# Antibody Fv edits against transcription elongation factor Spt4

Target, Spt4 from Thermoprotei: MVRKVPVASSRAFKACKNCRYLVPVHESRCPNCGSSDFVEEWSGMVIILSPERSKVAKALGITKPGRYALQLGPT

Starting Fv, numbered sequentially along each chain: VH: QVQLKQSGPGLVQPSQSLSITCTVSGFSLTSYHVHWVRQSPGKGLEWLGVIFTDGPSLYNTPFTSRLSINKDNSKSQVFFKMNSLQSNDTAIYYCARGDDPGGISWAYWGQGTLVTVSA VL: DILLTQSPVILSVSPGERVSFSCRASQSIFLILHWYQQRTNGSPRLLIKYSSTLASGIPSRFSGSGSGTDFTLSINSVESEDIADYYCQQNESYPFTFGAGTKLELK

Modelled complex:
């Protein structure tokens, strides 16, 4: 499993603490919301295409399309 | 209603500094980031940087040594300053805001400031 | 940096024709692509956000589609007021980047 195009490793990504957006670990600011607050341990990935039609997005307060963490912090 | 108004056009001598003020109305600088974009014949549309609601700025890599973006929340003003201008810095400079807080689809743009760097 | 390649450089059409604009990203940007219109001497105007969502106040003749690396903006019946340059822009990652644009002109 290699992260050259997509890397299926949670260590390649961190989660924005404010909006749950999955961000490469080298970024200092979330490109989705601009927050600088991250957690490196997260679990579960959900892909939101239409936030207004997604029960998961509504439950998690997600309002924009994107790839998001289901759980922030250690499981 | 949301507006972003930029200071007027500038003629800048080579090696001098550019300063543009973006005065905003209809929203708070504590609720929305403000982005800066320029448009030049050589490179087209270029994102230059952003000032975040909490105060810090992030700059596109080529500009980190000479660009400074600051703001005064109480005056609703964002200040763009770029040093050491050369002729290829001739461009129209814009400030822009997203359509929602944290937004990255820029629905609101200033009118643009034409900056000409004389040869 | 993520490169956005727009094609063609110029589209020449007659009023009432359907037209499509292409934007290709150098790597996947999921749905995080926006389309802007810019008329002569105007500021950019947001048309489409997140690949397919119409921005507020934009006529329904505009539509967008695509995900990953291949994106399309369409006008289903071109009007004279649509004469402009069209740009795609990504915010999947910093630095945010734009395509070089496609000029729409009337025959």
């Amino acid at each position: 499993m290699v992260r050259k195009v997509p890397v299926a490793s949670s260590r390649a990504f961190k989660a924005c603490k404010n909006c749950r957006y999955l961000v490469p670990v080298h970024e200092s600011r979330c490109p989705n919301c601009g927050s600088s607050d991250f957690v490196e341990e997260w679990s579960g990935m959900v892909i939101i295409l239409s936030p207004e039609r997604s029960k998961v997005a509504k439950a998690l307060g997600i309002t924009k399309p994107g790839r998001y963490a289901l759980q922030l912090g250690p499981t | 209603q949301v507006q972003l108004k930029q200071s007027g056009p500038g003629l800048v001598q080579p090696s001098q500094s550019l300063s543009i003020t973006c005065t905003v109305s209809g929203f708070s600088l504590t609720s929305y980031h403000v982005h800066w974009v320029r448009q030049s014949p050589g490179k087209g549309l270029e994102w230059l940087g952003v000032i975040f609601t909490d105060g810090p700025s992030l700059y596109n890599t080529p500009f980190t040594s000479r660009l400074s973006i600051n703001k005064d929340n109480s005056k609703s003003q964002v200040f763009f300053k770029m040093n050491s201008l050369q002729s290829n810095d001739t461009a129209i400079y814009y400030c822009a805001r997203g359509d929602d807080p944290g937004g990255i689809s820029w629905a609101y743009w200033g009118q643009g400031t034409l900056v000409t760097v004389s040869a | 940096d993520i490169l956005l390649t727009q094609s063609p450089v110029i589209l020449s059409v007659s009023p009432g024709e359907r037209v499509s604009f292409s934007c290709r990203a150098s790597q996947s940007i999921f749905l995080i692509l926006h389309w802007y219109q810019q008329r002569t001497n105007g500021s950019p105007r947001l048309l489409i956000k997140y690949s397919s969502t119409l921005a507020s106040g934009i006529p329904s003749r505009f539509s967008g589609s695509g995900s990953g690396t291949d994106f399309t903006l369409s006008i289903n019946s071109v009007e004279s007021e649509d004469i402009a340059d069209y740009y795609c822009q990504q915010n999947e990652s910093y630095p945010f980047t734009f395509g070089a644009g496609t000029k729409l002109e009337l025959k």

All structures and effects on binding described here are computational predictions rather than measurements.

## 1. Heavy 104 and light 91

Changing I to P at heavy position 104 (CDR-H3) and N to S at light position 91 (CDR-L3) is predicted to be advantageous. Both positions graze target P31 before and after. Heavy 104 also stays near target N32 and now brushes K64, while light Y94 loses its contact with target E27. Proline may stiffen the loop, but the contacts do not explain the gain. This candidate becomes the current lead.

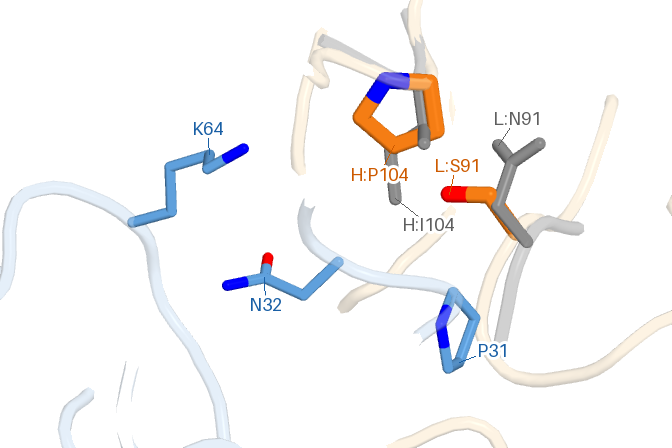
Heavy I to P at position 104 and light N to S at position 91 beside target P31, N32 and K64, with old side chains gray, new ones orange and target residues blue. In every panel, a dashed line is a polar contact in that particular model; some don't hold up in repeat predictions, and the text doesn't count them.

## 2. Light 50 and 91

With Y to I at light position 50 (CDR-L2) and S to G at light position 91, the candidate ranks far worse than the current lead. Light I50 still rests against target K64 and P65, and light G91 still skims P31, but light L31 leaves target L49. A flat aromatic ring may cover the lysine and proline better than a branched chain, or glycine may loosen CDR-L3. Neither edit is kept.

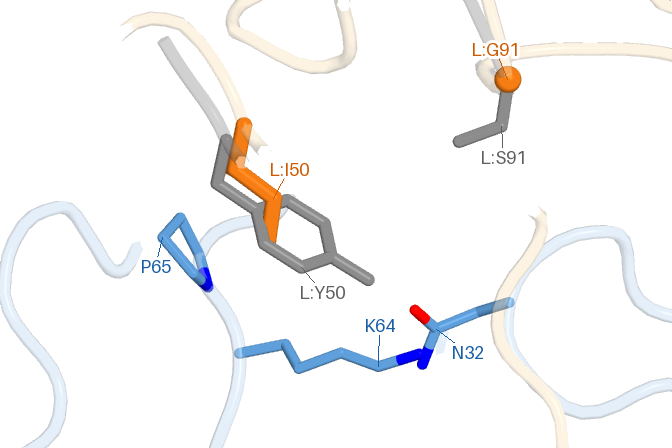
Light Y to I at position 50 and S to G at position 91, with target N32, K64 and P65.

## 3. Heavy 33 and 101

H to R at heavy position 33 (CDR-H1), together with P to K at heavy position 101 (CDR-H3), is predicted to be tolerated, with little net change. Heavy H33 hydrogen-bonds to the backbone of target C33 and lies against G34. The longer arginine instead bonds to the backbone of P31 and N32 while touching C33. Heavy K101 meets target T63 and K64 and forms a backbone hydrogen bond to K64, which the proline only grazes. These contacts bring no computed advantage, so the current lead stays.

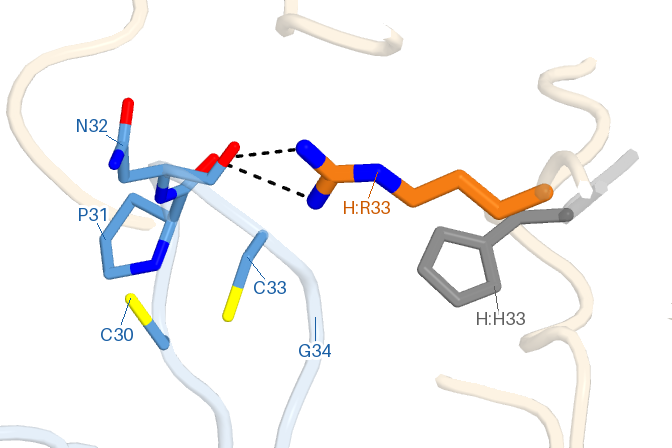
Heavy H to R at position 33, with the target stretch from C30 to G34.

## 4. Heavy 102 and light 96

The candidate carrying G to S at heavy position 102 (CDR-H3) and F to L at light position 96 (CDR-L3) is expected to be a much weaker binder. Serine touches target C33 and hydrogen-bonds to K64, where glycine makes only glancing contact. However, light L96 fails to hold the contact that phenylalanine makes with target P31. Heavy H33 also loses target G34, and light Y94 loses its packing against C30. Aromatic rings pair well with proline, so the missing ring is a plausible cause, though crowding by serine is also possible. Both edits are dropped.

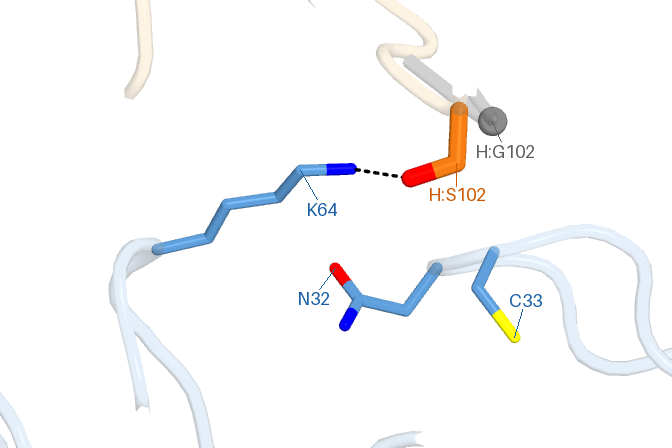
Heavy G to S at position 102, with target N32, C33 and K64.

## 5. Heavy 54 and light 93

Replacing D with K at heavy position 54 (CDR-H2) and S with G at light position 93 (CDR-L3) is computed to be strongly unfavorable. Heavy D54 forms a salt bridge with target R29, whereas lysine carries the same charge as the arginine and finds no stable partner. Light 93 remains at the fringe of target E27 and P31. The lost charge pair is the likelier explanation, and the current lead is retained.

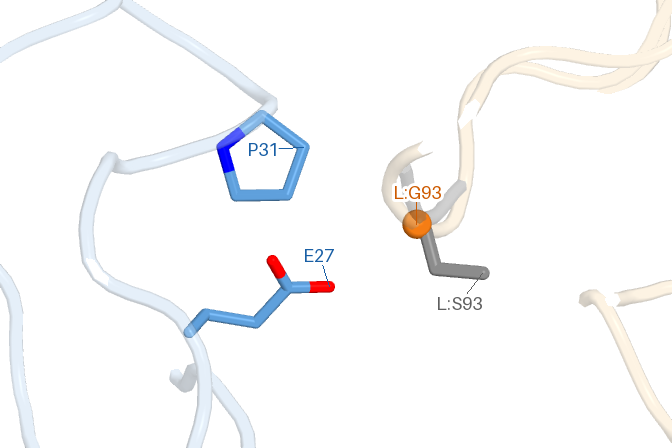
Light S to G at position 93, with target E27 and P31.

## 6. Heavy 52 and 104

F to Y at heavy position 52 (CDR-H2), combined with P to W at heavy position 104, is predicted to be highly damaging. Tyrosine preserves the contacts with target R29 and G34. Tryptophan presses against target P31 and hydrogen-bonds to its backbone, while light Y94 shifts its packing from target C30 to E27. The bulky indole may displace its neighbors, although the added hydroxyl at heavy 52 could also contribute. The pair is discarded.

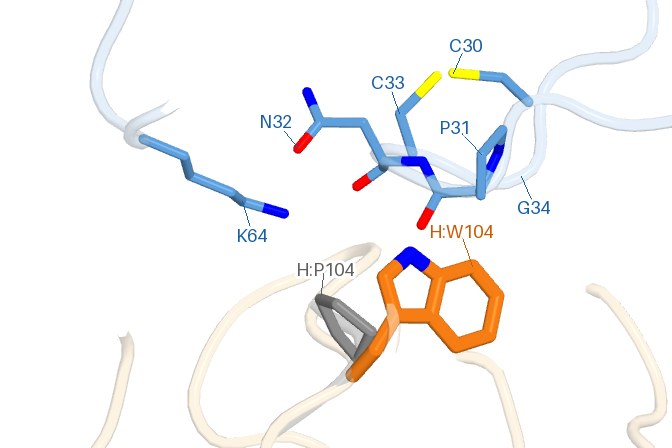
Heavy P to W at position 104, with target C30 to G34 and K64.

## 7. Heavy 56 and light 32

A candidate with P to G at heavy position 56 (CDR-H2) and I to T at light position 32 (CDR-L1) ranks better and becomes the current lead. Heavy 56 stays in slight contact with target R29. The smaller, more polar light T32 remains near target Y21 but withdraws from P65 and G66, and light Y94 gains a backbone hydrogen bond to target E27. The smaller residues may let the loops settle more comfortably, but their separate effects are unknown.

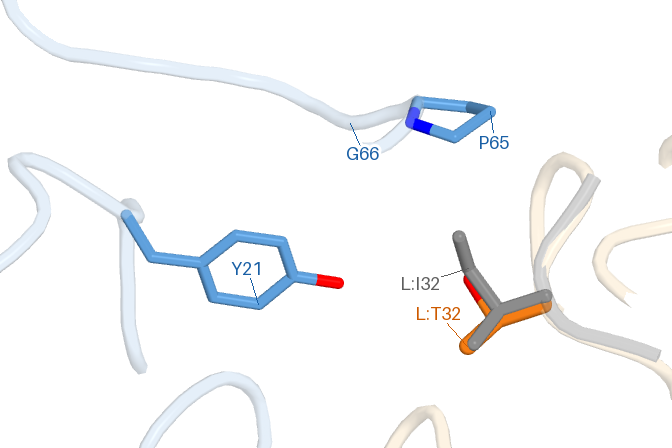
Light I to T at position 32, with target Y21, P65 and G66.

## 8. Heavy 52 and 54

The edits F to E at heavy position 52 and D to Y at heavy position 54 rank far worse. No reliable binding geometry emerges, so the new contacts are unknown. In the current lead, heavy F52 lies against target R29 and G34 while heavy D54 pairs with R29. Moving the acid and the ring to each other's positions apparently does not reproduce this arrangement, and neither edit is carried forward.

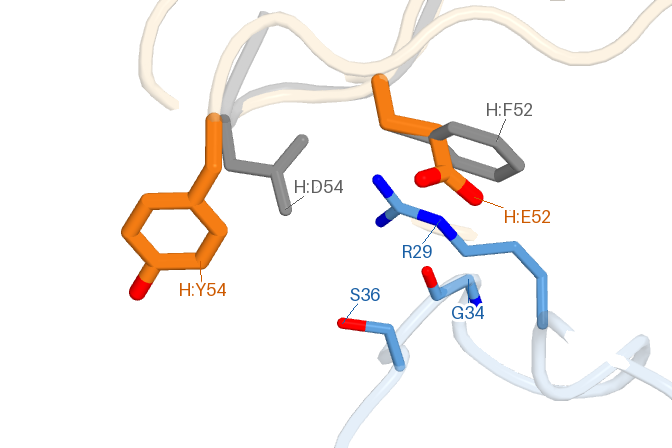
Heavy F to E at position 52 and D to Y at position 54, overlaid on the earlier pose with target R29, G34 and S36.

## 9. Heavy 52 and light 30

F to L at heavy position 52 and F to Y at light position 30 (CDR-L1) together give a much weaker predicted binder. Its placement on the target is again uncertain. Leucine removes the ring beside target R29 and G34, while tyrosine adds a hydroxyl to a ring that sits on the largely nonpolar patch of target I47, L49 and G66. Either change could disturb the fit, and the current lead stands.

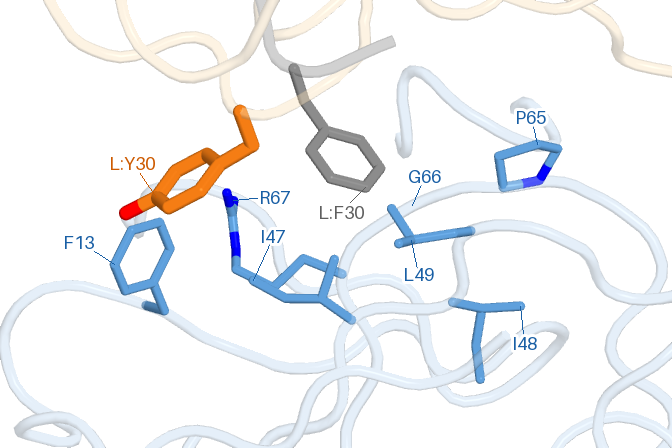
Light F to Y at position 30, with target residues including I47, L49, G66 and R67.

## 10. Heavy 58 and 104

Changing L to D at heavy position 58 (CDR-H2) and P to G at heavy position 104 is predicted to be roughly neutral. Heavy 58 gives up marginal contacts with target S28 and R29, and heavy 104 those with P31, N32 and K64. The backbone hydrogen bond between light Y94 and target E27 also disappears. These peripheral contacts seem to matter little, and the new acid forms no salt bridge with R29. The edits are not adopted.

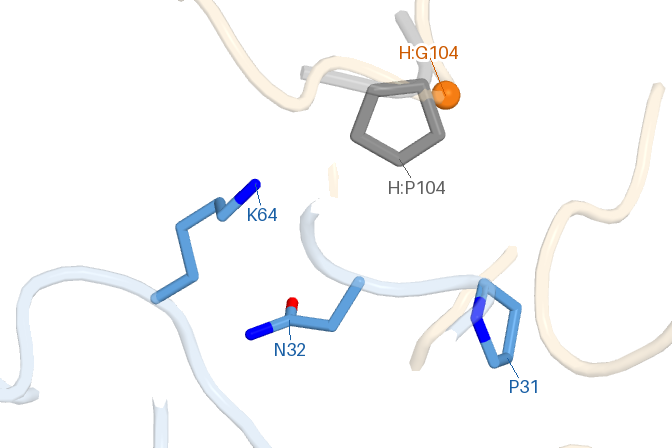
Heavy P to G at position 104, with target P31, N32 and K64.

## 11. Heavy 104 and light 55

P to A at heavy position 104, with A to L at light position 55 (CDR-L2), is computed to be favorable. Alanine gives up the proline's faint contacts, and light 55 has no lasting contact with the target in either form. Elsewhere, light E92 now lies against target Y21, and a hydrogen bond from light S93 to target E27 replaces the one from light Y94. Any benefit therefore appears indirect, perhaps through loop positioning. Both edits enter the current lead.

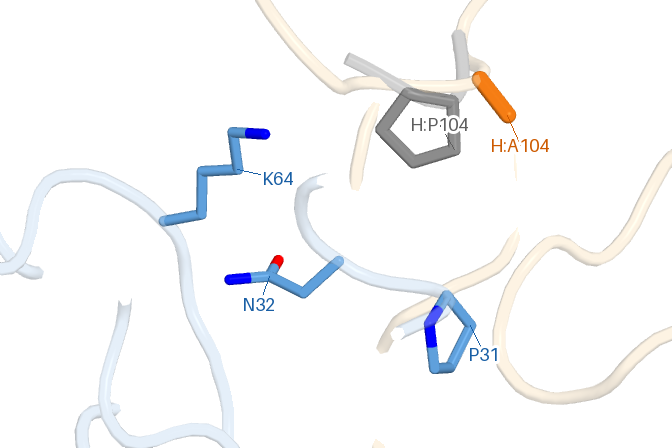
Heavy P to A at position 104, with target P31, N32 and K64.

## 12. Heavy 102 and light 94

Introducing G to D at heavy position 102 and Y to W at light position 94 (CDR-L3) is predicted to be damaging. Aspartate touches target C33 and forms a salt bridge with K64, but heavy D100 and P101 lose their contacts with that lysine, and heavy H33 leaves target G34. Tryptophan still covers target R29, C30 and P31, with its hydrogen bond moving from the backbone of C30 to that of R29. As with serine, a side chain at heavy 102 may cost more than it adds. The current lead is unchanged.

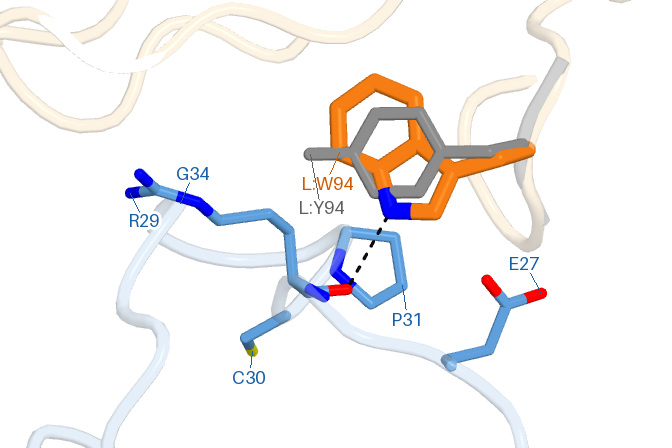
Light Y to W at position 94, with target E27, R29, C30, P31 and G34.

## 13. Heavy 52 and 58

The combination of F to L at heavy position 52 and L to F at heavy position 58 ranks worse. Heavy L52 only skims target R29 and G34. Heavy F58 reaches R29, where the leucine just brushes S28, but the salt bridge from heavy D54 to R29 is lost. This suggests that a ring at heavy 52 helps hold the arginine for pairing and that one at heavy 58 cannot substitute. The candidate is set aside.

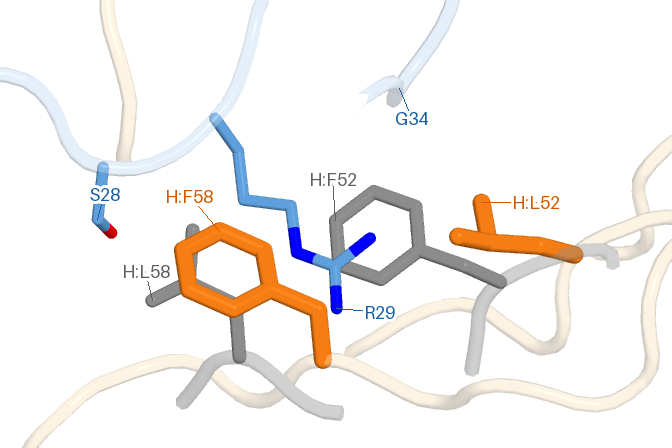
Heavy F to L at position 52 and L to F at position 58, with target S28, R29 and G34.

## 14. Heavy 54 and 58

D to Q at heavy position 54, alongside L to N at heavy position 58, is computed to be very unfavorable. The complex cannot be modelled with confidence. Neutral glutamine cannot replace the salt bridge to target R29, whereas heavy L58 offers only a slight contact with S28 and was replaced without evident cost in candidate 10. The lost charge is thus the more probable cause, and neither edit is retained.

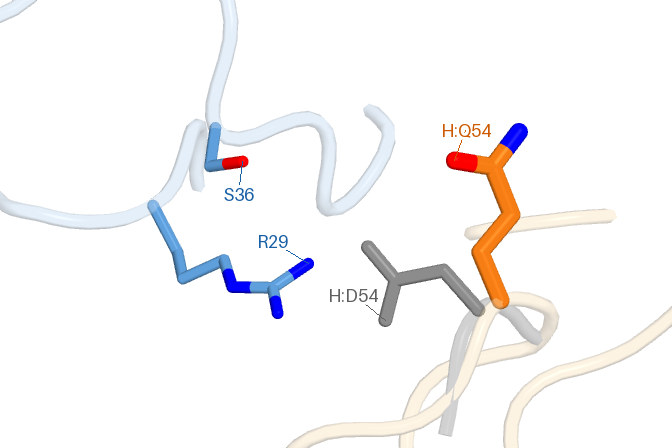
Heavy D to Q at position 54, overlaid on the earlier pose with target R29 and S36.

## 15. Heavy 54 and light 92

With D to E at heavy position 54 and E to I at light position 92 (CDR-L3), the candidate is expected to be a far weaker binder. It has no dependable pose. Isoleucine can supply neither the hydrogen bond to target Y21 nor the salt bridge to R67 that light E92 makes. Heavy E54 keeps its charge but is longer and may meet target R29 poorly. The two effects cannot be separated, and the current lead remains.

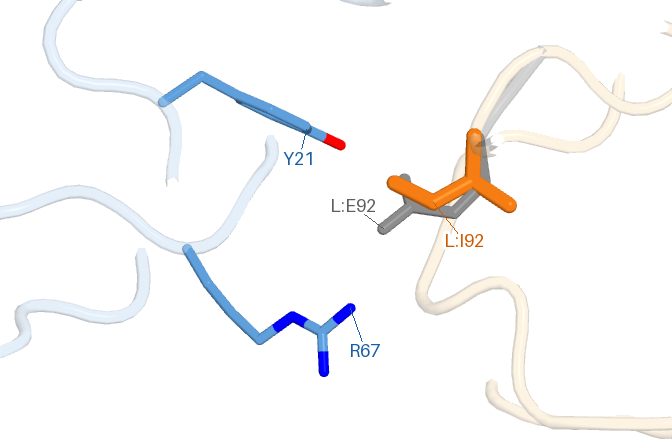
Light E to I at position 92, overlaid on the earlier pose with target Y21 and R67.

## 16. Heavy 101 and light 91

P to K at heavy position 101 and S to Q at light position 91 rank about level with the current lead. Heavy 101 keeps its hydrogen bond to target K64, consistent with a bond made through the backbone. Glutamine reaches far enough to hydrogen-bond to the backbone of target P31, but light E92 loses its packing against target Y21. Gain and loss may cancel, and the edits are not taken up.

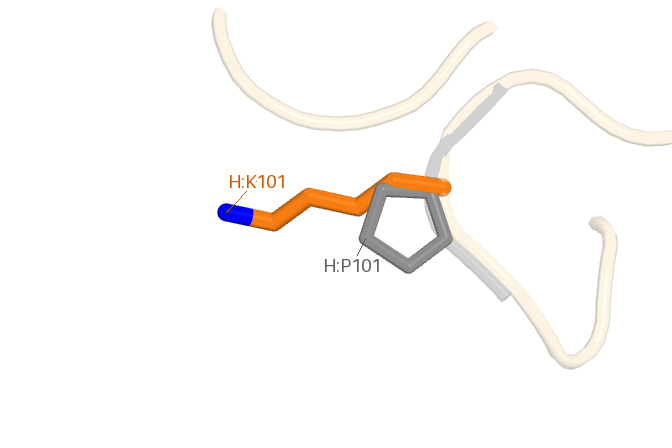
Heavy P to K at position 101, with no target residue near enough to be drawn.

## 17. Heavy 56 and 103

Changing G to Y at heavy position 56 and G to D at heavy position 103 (CDR-H3) is computed to be unfavorable. Tyrosine lies against target R29 and aspartate forms a salt bridge with target K64, both of which the glycines only graze. As in candidate 12, heavy D100 and P101 lose K64 and heavy H33 loses target G34. The new charge pair may displace a better arrangement, or either position may need glycine's flexibility. Both edits are left out.

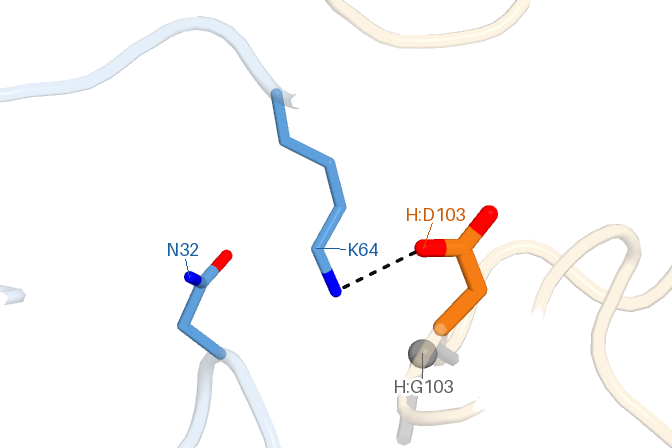
Heavy G to D at position 103, with target N32 and K64.

## Final design

Candidate 11 is the best overall and ranks far better than the starting Fv, with a confidently predicted interface. Its heavy chain carries P to G at position 56 and I to A at position 104. Its light chain carries I to T at position 32, A to L at position 55 and N to S at position 91.

Final sequence: VH: QVQLKQSGPGLVQPSQSLSITCTVSGFSLTSYHVHWVRQSPGKGLEWLGVIFTDGGSLYNTPFTSRLSINKDNSKSQVFFKMNSLQSNDTAIYYCARGDDPGGASWAYWGQGTLVTVSA VL: DILLTQSPVILSVSPGERVSFSCRASQSIFLTLHWYQQRTNGSPRLLIKYSSTLLSGIPSRFSGSGSGTDFTLSINSVESEDIADYYCQQSESYPFTFGAGTKLELK

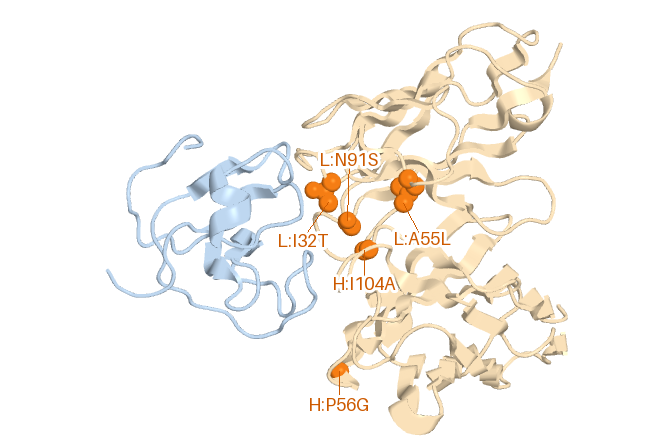
The whole final complex, with the target pale blue, the binder pale orange and side chains that differ from the start as orange spheres.

## What the predictions favor against Spt4

Because every candidate pairs two edits, preferences at single positions are inferences. On the target loop from E27 to G34, the predictions favor phenylalanine at heavy 52 and aspartate at heavy 54 to hold R29, and aromatic light Y94 and F96 against P31. Polar groups complete this site, with heavy H33 and light Y94 bonding to the target backbone and light S93 to E27.

On the neighboring surface, they favor nonpolar light F30 and L31 over the target I47 and L49 patch, aromatic light Y50 against K64 and P65, and acidic light E92 for Y21 and R67. Heavy D100 and the backbone of heavy 101 also engage target K64.

The predicted gains come from edits outside these main contacts, mostly to smaller residues, such as heavy G56 and A104 and light T32 and S91. The predictions argue against replacing the central rings or acids, placing a bulky residue at heavy 104, or adding side chains at heavy G102 and G103, even when doing so creates a new hydrogen bond or salt bridge.